Engineer: The target is the calponin-homology (CH) domain of mouse Protein Hook homolog 2.

Target sequence: AELCGSLLTWLQTFQVSPPCASPQDLSSGLAIAHVLNQIDPSWFNNEWLQGISEDSSPSWRLKVRKLEKILQSLVEYSKNVLGHPVSDQHLPDVSLIGEFSNPAELGKLLQLVLGCA

Starting minibinder sequence: SKISKSRLKARKKFKDFLDSLKEEAEELKGEDAEEAEEILKEVKELEDFAKESFGMDFEEIEKMIKEMEAEQ

This is the structural model for those sequences.
């Protein structure tokens, strides 16, 4: 919870809209996608971002689907750009994030985002 | 390997966030020393976490930013 809160505040420094004040605000993945686009726009490029940003339905199933795409991109980045495959213990359960805004699992996801910086 | 400007700036944002927590703790020392100490403990944990994640400390990050701004 404390790590999730700290990483949330770090995300806010990227000045994405809308502000992300809580785990619920991040559960759709949109703010995370915008941050990744700023961190490495050659990999998390505008076309990738457009694909994540389509269909703003509040459905938890859509949120999980978007988070799955984001996670897949993070895993591929870690493997192909950073040279460090993500270990199983660091893989977040995106279903718990998308459906329940689980802060512990969100913290795991945000740790992967920090790793891209 | 060469880190991009955008990635380096993202690391700087994390450092600036931690610096703001240190400033908050300093302001609290006279009012609530226990909370100030808790904030500083969290900052230390986050600094260690960031050093492991980035593979460099914040002094090196600042140096690289200054070098990038000078030319480069």
């Amino acid at each position: 919870a404390e790590l999730c809160g700290s990483l949330l505040t770090w995300l806010q420094t990227f000045q994405v809209s809308p502000p992300c004040a809580s785990p619920q605000d991040l559960s759709s993945g949109l703010a995370i996608a915008h941050v990744l686009n700023q961190i490495d726009p050659s990999w998390f490029n505008n076309e990738w971002l457009q694909g994540i940003s389509e269909d703003s339905s509040p459905s938890w199933r859509l949120k999980v689907r978007k988070l799955e795409k984001i996670l897949q991109s993070l895993v591929e980045y870690s493997k192909n750009v950073l040279g460090h495959p993500v270990s199983d213990q660091h893989l977040p359960d995106v279903s718990l994030i998308g459906e329940f805004s689980n802060p512990a699992e969100l913290g795991k996801l945000l740790q992967l985002v920090l790793g891209c910086a | 390997s060469k880190i991009s400007k955008s990635r380096l700036k993202a690391r700087k944002k994390f450092k600036d966030f931690l610096d703001s927590l240190k400033e908050e703790a300093e302001e609290l020392k006279g009012e609530d020393a226990e909370e100030a100490e808790e904030i500083l403990k969290e900052v230390k944990e986050l600094e260690d976490f960031a050093k492991e994640s980035f593979g460099m400390d914040f002094e090196e990050i600042e140096k690289m930013i200054k070098e990038m701004e000078a030319e480069q």

Analyst: Every structure here, and every gain, loss or tie, is computed rather than measured.

Engineer: Should I expect changing the binder's arginine 11 to tyrosine, glutamate 42 to glutamine and methionine 56 to phenylalanine to boost binding?

Analyst: No, expect a steep decline. In the starting design, our template, Arg11 hydrogen-bonds to the backbone of target Ala117, Glu42 bonds to target Ser6, and Met56 has no steady contact. The mutant cannot be placed reliably, and no single replacement can be blamed.

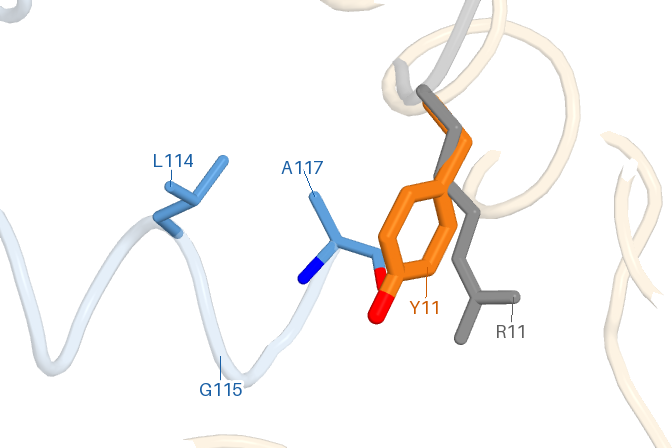
Arginine 11 to tyrosine near target Leu114, Gly115 and Ala117, with the old side chain gray, the new one orange and target residues blue. The close-ups each come from a single predicted structure, whose polar contacts are dashed; the text goes by what most predictions agree on, which may be fewer bonds.

Engineer: Does changing binder serine 6 to proline reduce affinity?

Analyst: No, predicted affinity seems steady. Proline rests against target Ile39 instead of hydrogen-bonding to its backbone. Binder Arg7 also loses its backbone bond there, while binder Phe54 gains contact with target Ala117. These changes may offset one another, and the template stays.

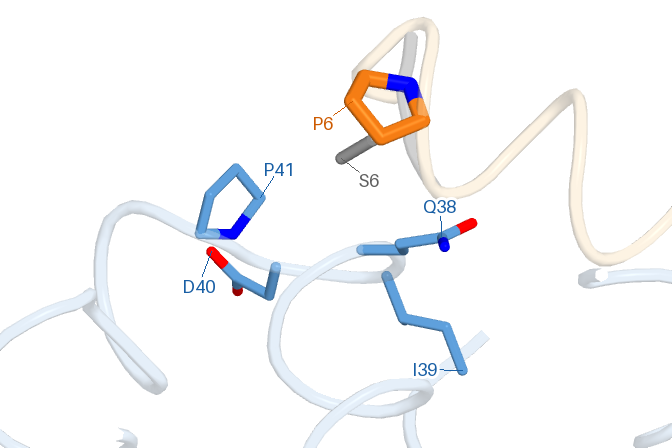
Serine 6 to proline, beside target Gln38, Ile39, Asp40 and Pro41.

Engineer: Tag the mutant with arginine 7 to tryptophan, alanine 10 to threonine and phenylalanine 14 to methionine: better, worse or tie.

Analyst: Worse by far, as predicted, with no trustworthy bound structure. All sit in the binder's first helix. Arg7 normally bonds to the backbone of target Ile39, Cys116 and Ala117, Ala10 nestles against target Phe14, and binder Phe14 meets target Trp10 and Leu114. Their effects cannot be separated here.

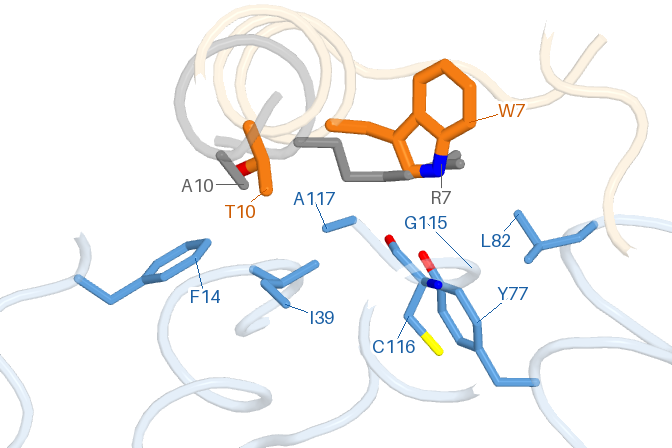
Arginine 7 to tryptophan and alanine 10 to threonine, near target Phe14, Ile39, Cys116 and Ala117.

Engineer: Is binding better after changing binder phenylalanine 14 to glutamine, leucine 46 to phenylalanine and phenylalanine 54 to isoleucine, or not?

Analyst: Not. It's predicted to be much worse, and its placement is uncertain. The template's Phe14 and Phe54 both touch target Leu114, while Leu46 meets target Ser6. Disturbing this largely nonpolar fit across both helices is a plausible cause.

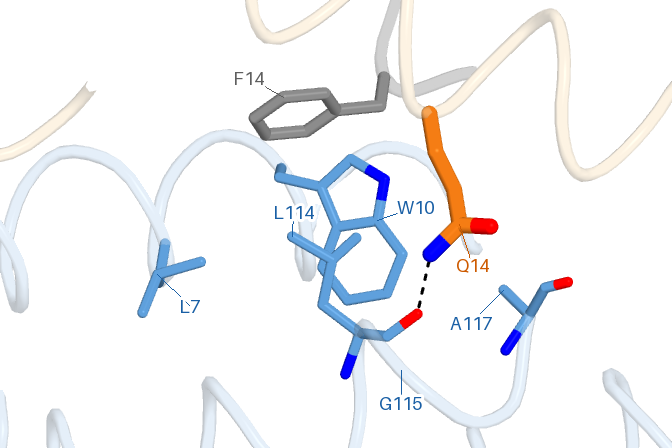
Phenylalanine 14 to glutamine, near target Leu7, Trp10 and Leu114.

Engineer: Can you tell me whether phenylalanine 49 to alanine improves or worsens binding?

Analyst: Worsens it, in the prediction. From the binder's second helix, Phe49 lies against target Gln111 and Leu114, which alanine hardly reaches. Binder Ser53 and Phe54 pick up contacts with target Leu114 and Ala117 respectively, apparently too little to make up for the ring.

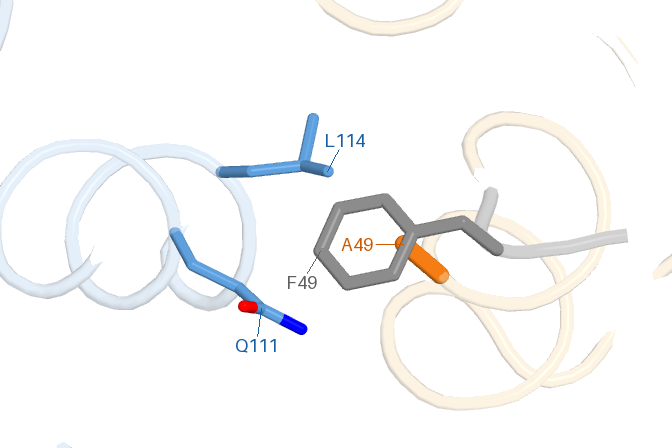
Phenylalanine 49 to alanine, beside target Gln111 and Leu114.

Engineer: Should I expect phenylalanine 54 to lysine to boost binding?

Analyst: No, expect a large decline. The ring's contact with target Leu114 gives way to lysine against target Gly115. Although binder Phe17 now reaches target Trp10 and binder Leu46 reaches target Leu3, a flexible, charged side chain probably suits this nonpolar patch poorly.

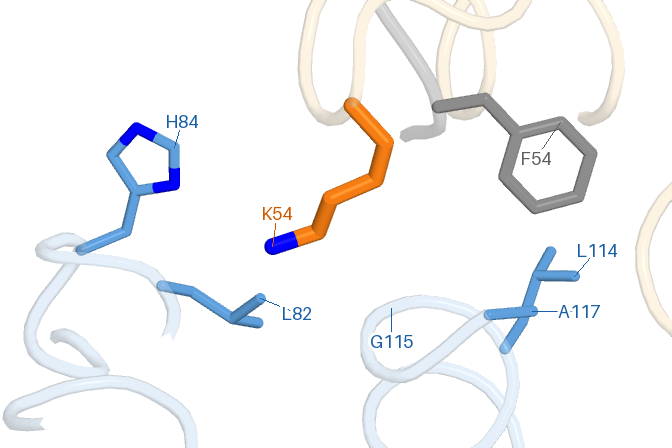
Phenylalanine 54 to lysine, near target Leu114, Gly115 and Ala117.

Engineer: Does combining arginine 7 to glutamine, phenylalanine 49 to leucine and phenylalanine 54 to histidine reduce affinity?

Analyst: Yes, modelled affinity seems to decrease. Gln7 keeps the bond to target Cys116 and adds one to Tyr77, but loses those to Ile39 and Ala117. Leu49 preserves the old contacts, and His54 leaves target Leu114 for Gly115 and Ala117. The lost bonds or the reduced cover of Leu114 could each matter.

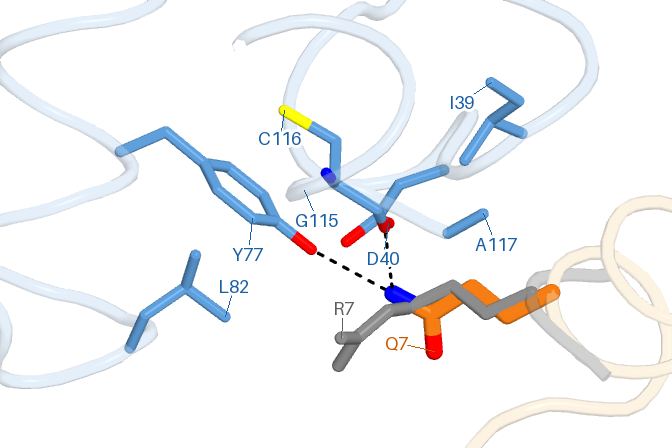
Arginine 7 to glutamine, near target Ile39, Tyr77, Cys116 and Ala117.

Engineer: Tag the alanine 10 to aspartate mutant: better, worse or tie.

Analyst: Worse, with a large predicted loss and no dependable binding position. Binder Ala10 sits against target Phe14 while its backbone hydrogen-bonds to target Trp10. That aromatic setting probably has little tolerance for a larger, charged group that prefers water.

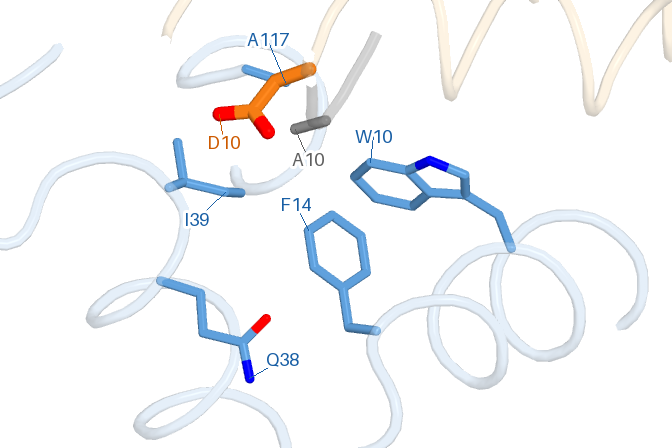
Alanine 10 to aspartate, near target Trp10, Phe14 and Ile39.

Engineer: Is binding better after arginine 11 to glutamine, or not?

Analyst: Not. It's computed to be far worse. Gln11 still touches target Ala117 and bonds to its backbone, and binder Phe54 gains contact with target Gly115, so the contacts don't explain the drop. Losing the positive charge may contribute.

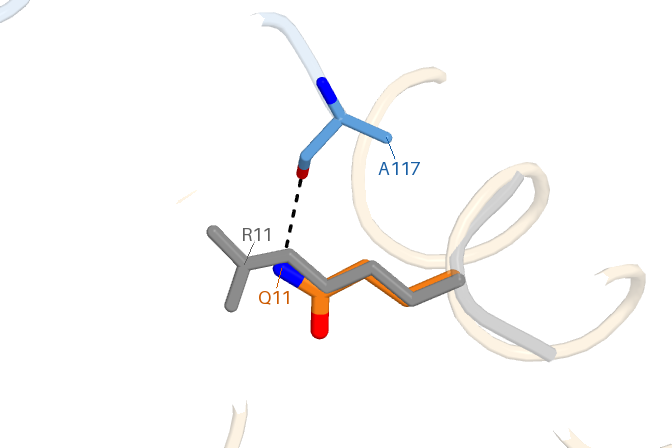
Arginine 11 to glutamine, beside target Ala117.

Engineer: Can you tell me whether lysine 13 to tyrosine, glutamate 42 to methionine and phenylalanine 49 to isoleucine together improve or worsen binding?

Analyst: Neither; the prediction looks neutral. Tyr13 stays against target Thr13 and Phe14 but lacks lysine's hydrogen bond, and Met42 and Ile49 only graze the target. Binder Ser53 now touches target Leu114 and bonds to its backbone, perhaps compensating. The template is unchanged.

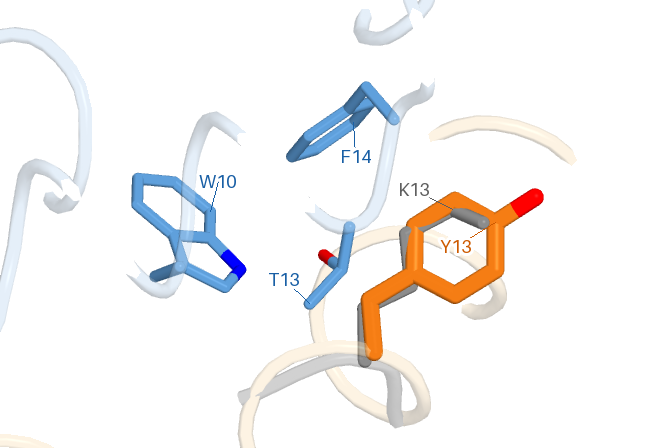
Lysine 13 to tyrosine, beside target Trp10, Thr13 and Phe14.

Engineer: Does changing the binder's isoleucine 39 to leucine reduce affinity?

Analyst: No, computed affinity seems steady. Neither side chain makes lasting contact with the target from this second-helix position, and the replacement is not kept.

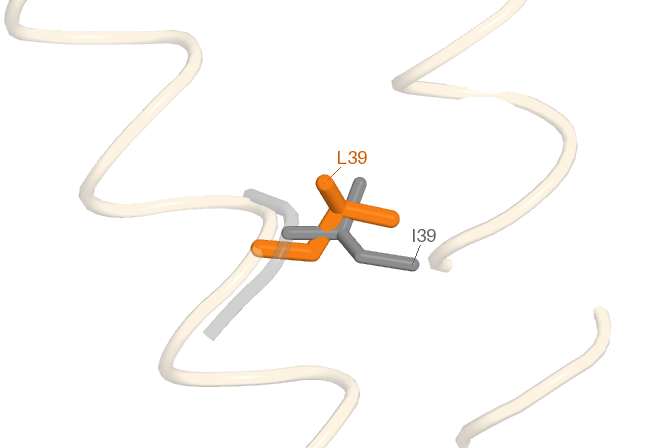
Binder isoleucine 39 to leucine, with no target residue close enough to draw.

Engineer: Tag the mutant with arginine 7 to phenylalanine, glutamate 42 to isoleucine and phenylalanine 49 to tyrosine: better, worse or tie.

Analyst: Worse, by a wide predicted margin, and no convincing complex emerges. The new side chains at 7 and 42 cannot reproduce the hydrogen bonds to target Cys116, Ala117 and Ser6, and Tyr49 adds a hydroxyl to a ring that lay against target Gln111 and Leu114. Any of these might contribute.

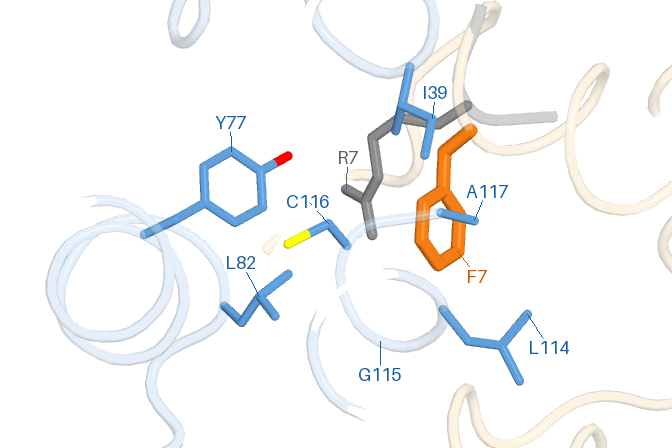
Arginine 7 to phenylalanine, laid onto the template's pose near target Ile39, Cys116 and Ala117.

Engineer: Is binding better after arginine 11 to lysine, or not?

Analyst: Not. It's predicted to be worse, though less so than with glutamine. Lys11 keeps the contact and hydrogen bond with target Ala117, which binder Ala10 now touches too, so the contacts leave the loss unexplained. Positive charge may help here, with arginine's longer reach and broad guanidinium group adding something more.

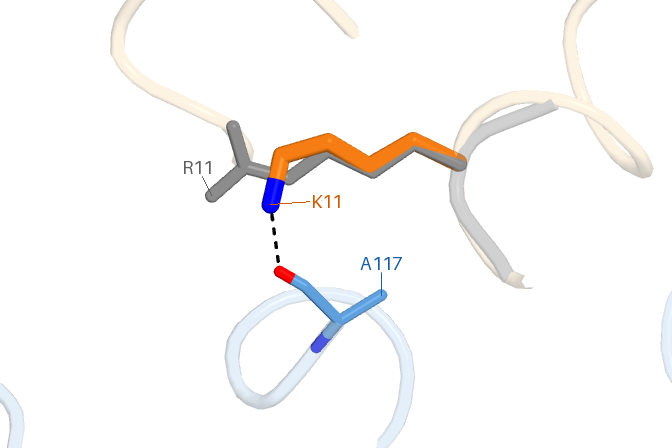
Arginine 11 to lysine, beside target Ala117.

Engineer: Can you tell me whether phenylalanine 54 to tryptophan improves or worsens binding?

Analyst: Improves it, by the prediction, and this mutant becomes the template. Trp54 keeps the contact with target Leu114, hydrogen-bonds to its backbone and extends to target Ala117. The indole offers a wider nonpolar face and an NH donor, which probably suits a patch that mixes nonpolar side chains with accessible backbone. Binder Glu42 also gains contact with target Glu2.

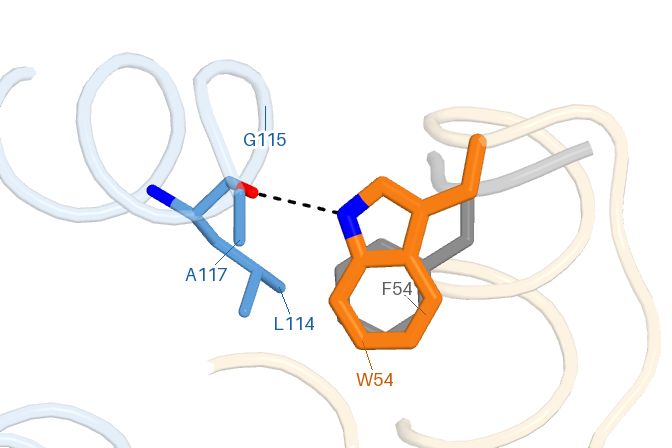
Phenylalanine 54 to tryptophan, beside target Leu114, Gly115 and Ala117.

Engineer: Should I expect aspartate 57 to serine to boost binding?

Analyst: No, expect no real change. This binder loop position has no steady target contact either way. Binder Glu42 loses its contact with target Glu2 at no apparent cost, and the template keeps Asp57.

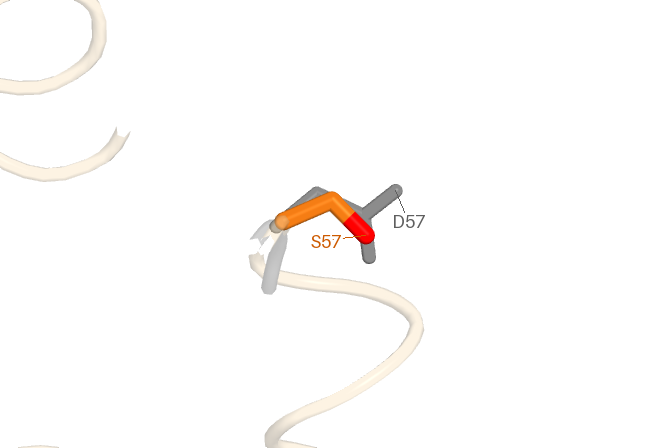
Aspartate 57 to serine, with no target residue near enough to show.

Engineer: Does arginine 7 to aspartate reduce affinity?

Analyst: Yes, predicted affinity falls sharply, and the binder has no reliable placement. Arg7 spans target Ile39 and Ala117 and bonds to the backbone of target Cys116 and Ala117. Aspartate's short, negative side chain cannot donate hydrogen bonds to backbone oxygens, which likely removes an anchor.

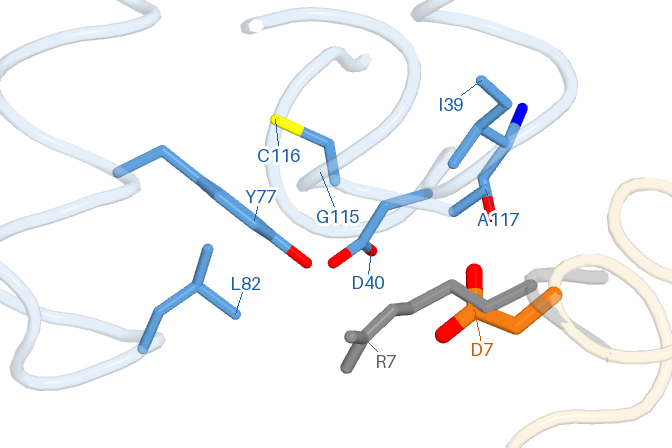
Arginine 7 to aspartate, near target Ile39, Asp40, Cys116 and Ala117.

Engineer: Tag the mutant with lysine 13 to arginine, phenylalanine 49 to isoleucine and serine 53 to leucine: better, worse or tie.

Analyst: Better, in the prediction, so all three join Trp54 in the template. Arg13 retains lysine's bond to the backbone of target Thr13 and its contacts with target Thr13 and Phe14. Ile49 only brushes target Leu3, Gln111 and Leu114. Where Ser53 scarcely reached target Gly115, Leu53 lies against both Leu114 and Gly115. That added nonpolar cover may help, but no mutant isolates it.

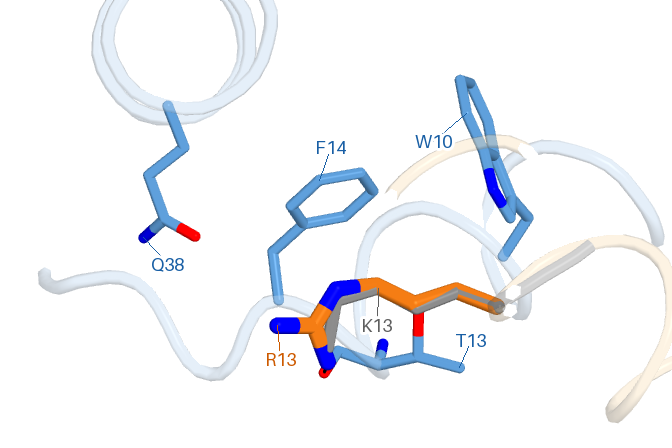
Lysine 13 to arginine, near target Trp10, Thr13, Phe14 and Gln38.

Engineer: Is binding better after glutamate 52 to glycine, or not?

Analyst: Not better; essentially unchanged, as modelled. Neither residue steadily engages the target. Glycine can loosen a helix, but no clear penalty appears here. The template retains Glu52.

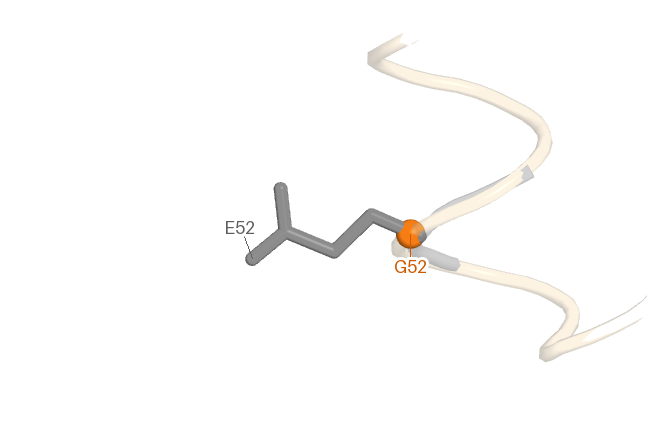
Glutamate 52 to glycine, with no target residue within drawing range.

Engineer: Can you tell me whether arginine 11 to glutamate, arginine 13 to proline and glutamate 45 to phenylalanine together improve or worsen binding?

Analyst: They worsen predicted binding greatly, leaving the bound arrangement uncertain. Glu11 reverses the charge beside target Ala117, and Pro13 may distort the first helix where it meets target Thr13 and Phe14. Binder Glu45 had no steady contact to lose. The blame cannot be apportioned, and the template stands.

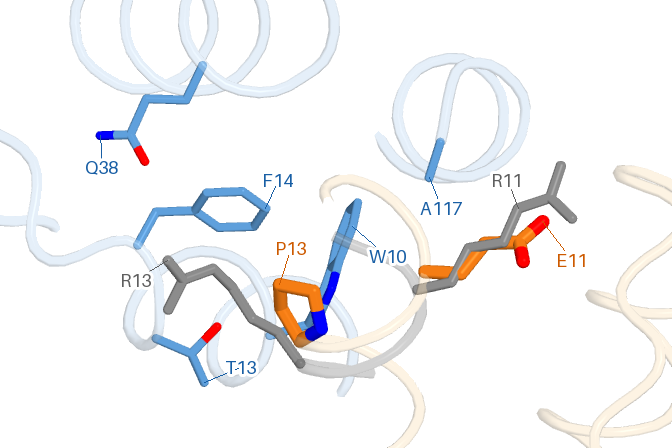
Arginine 13 to proline and arginine 11 to glutamate, laid onto the template's pose near target Thr13, Phe14 and Ala117.

Engineer: Which design is best overall?

Analyst: The one carrying lysine 13 to arginine, phenylalanine 49 to isoleucine, serine 53 to leucine and phenylalanine 54 to tryptophan. It is predicted to bind better than the start, with a confidently modelled interface.

Its sequence: SKISKSRLKARKRFKDFLDSLKEEAEELKGEDAEEAEEILKEVKELEDIAKELWGMDFEEIEKMIKEMEAEQ

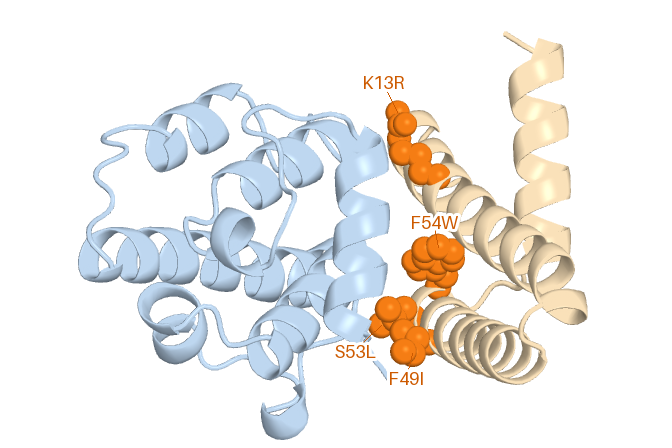
The whole final complex, with the target pale blue, the binder pale orange and side chains that differ from the start as orange spheres.

Engineer: What does this target want from a binder?

Analyst: On the first helix, the predictions favor arginines at 7 and 11, bonding to the target backbone around Cys116 and Ala117, and a small alanine at 10 beside target Trp10 and Phe14. Arginine or lysine fits at 13. The best design also keeps binder Phe14 against target Trp10 and Leu114, and binder Phe17, Glu42 and Leu46 around target Ser6, though none is tested alone.

On the second helix, they favor nonpolar cover of target Leu114: tryptophan at 54, which also bonds to the backbone, and leucine at 53 with isoleucine at 49, a pair supported only alongside Arg13. They disfavor aspartate at 7 or 10, glutamine or even lysine at 11, lysine at 54, and simply trimming 49 to alanine. The replacements away from the interface, at binder positions 39, 52 and 57, make little predicted difference.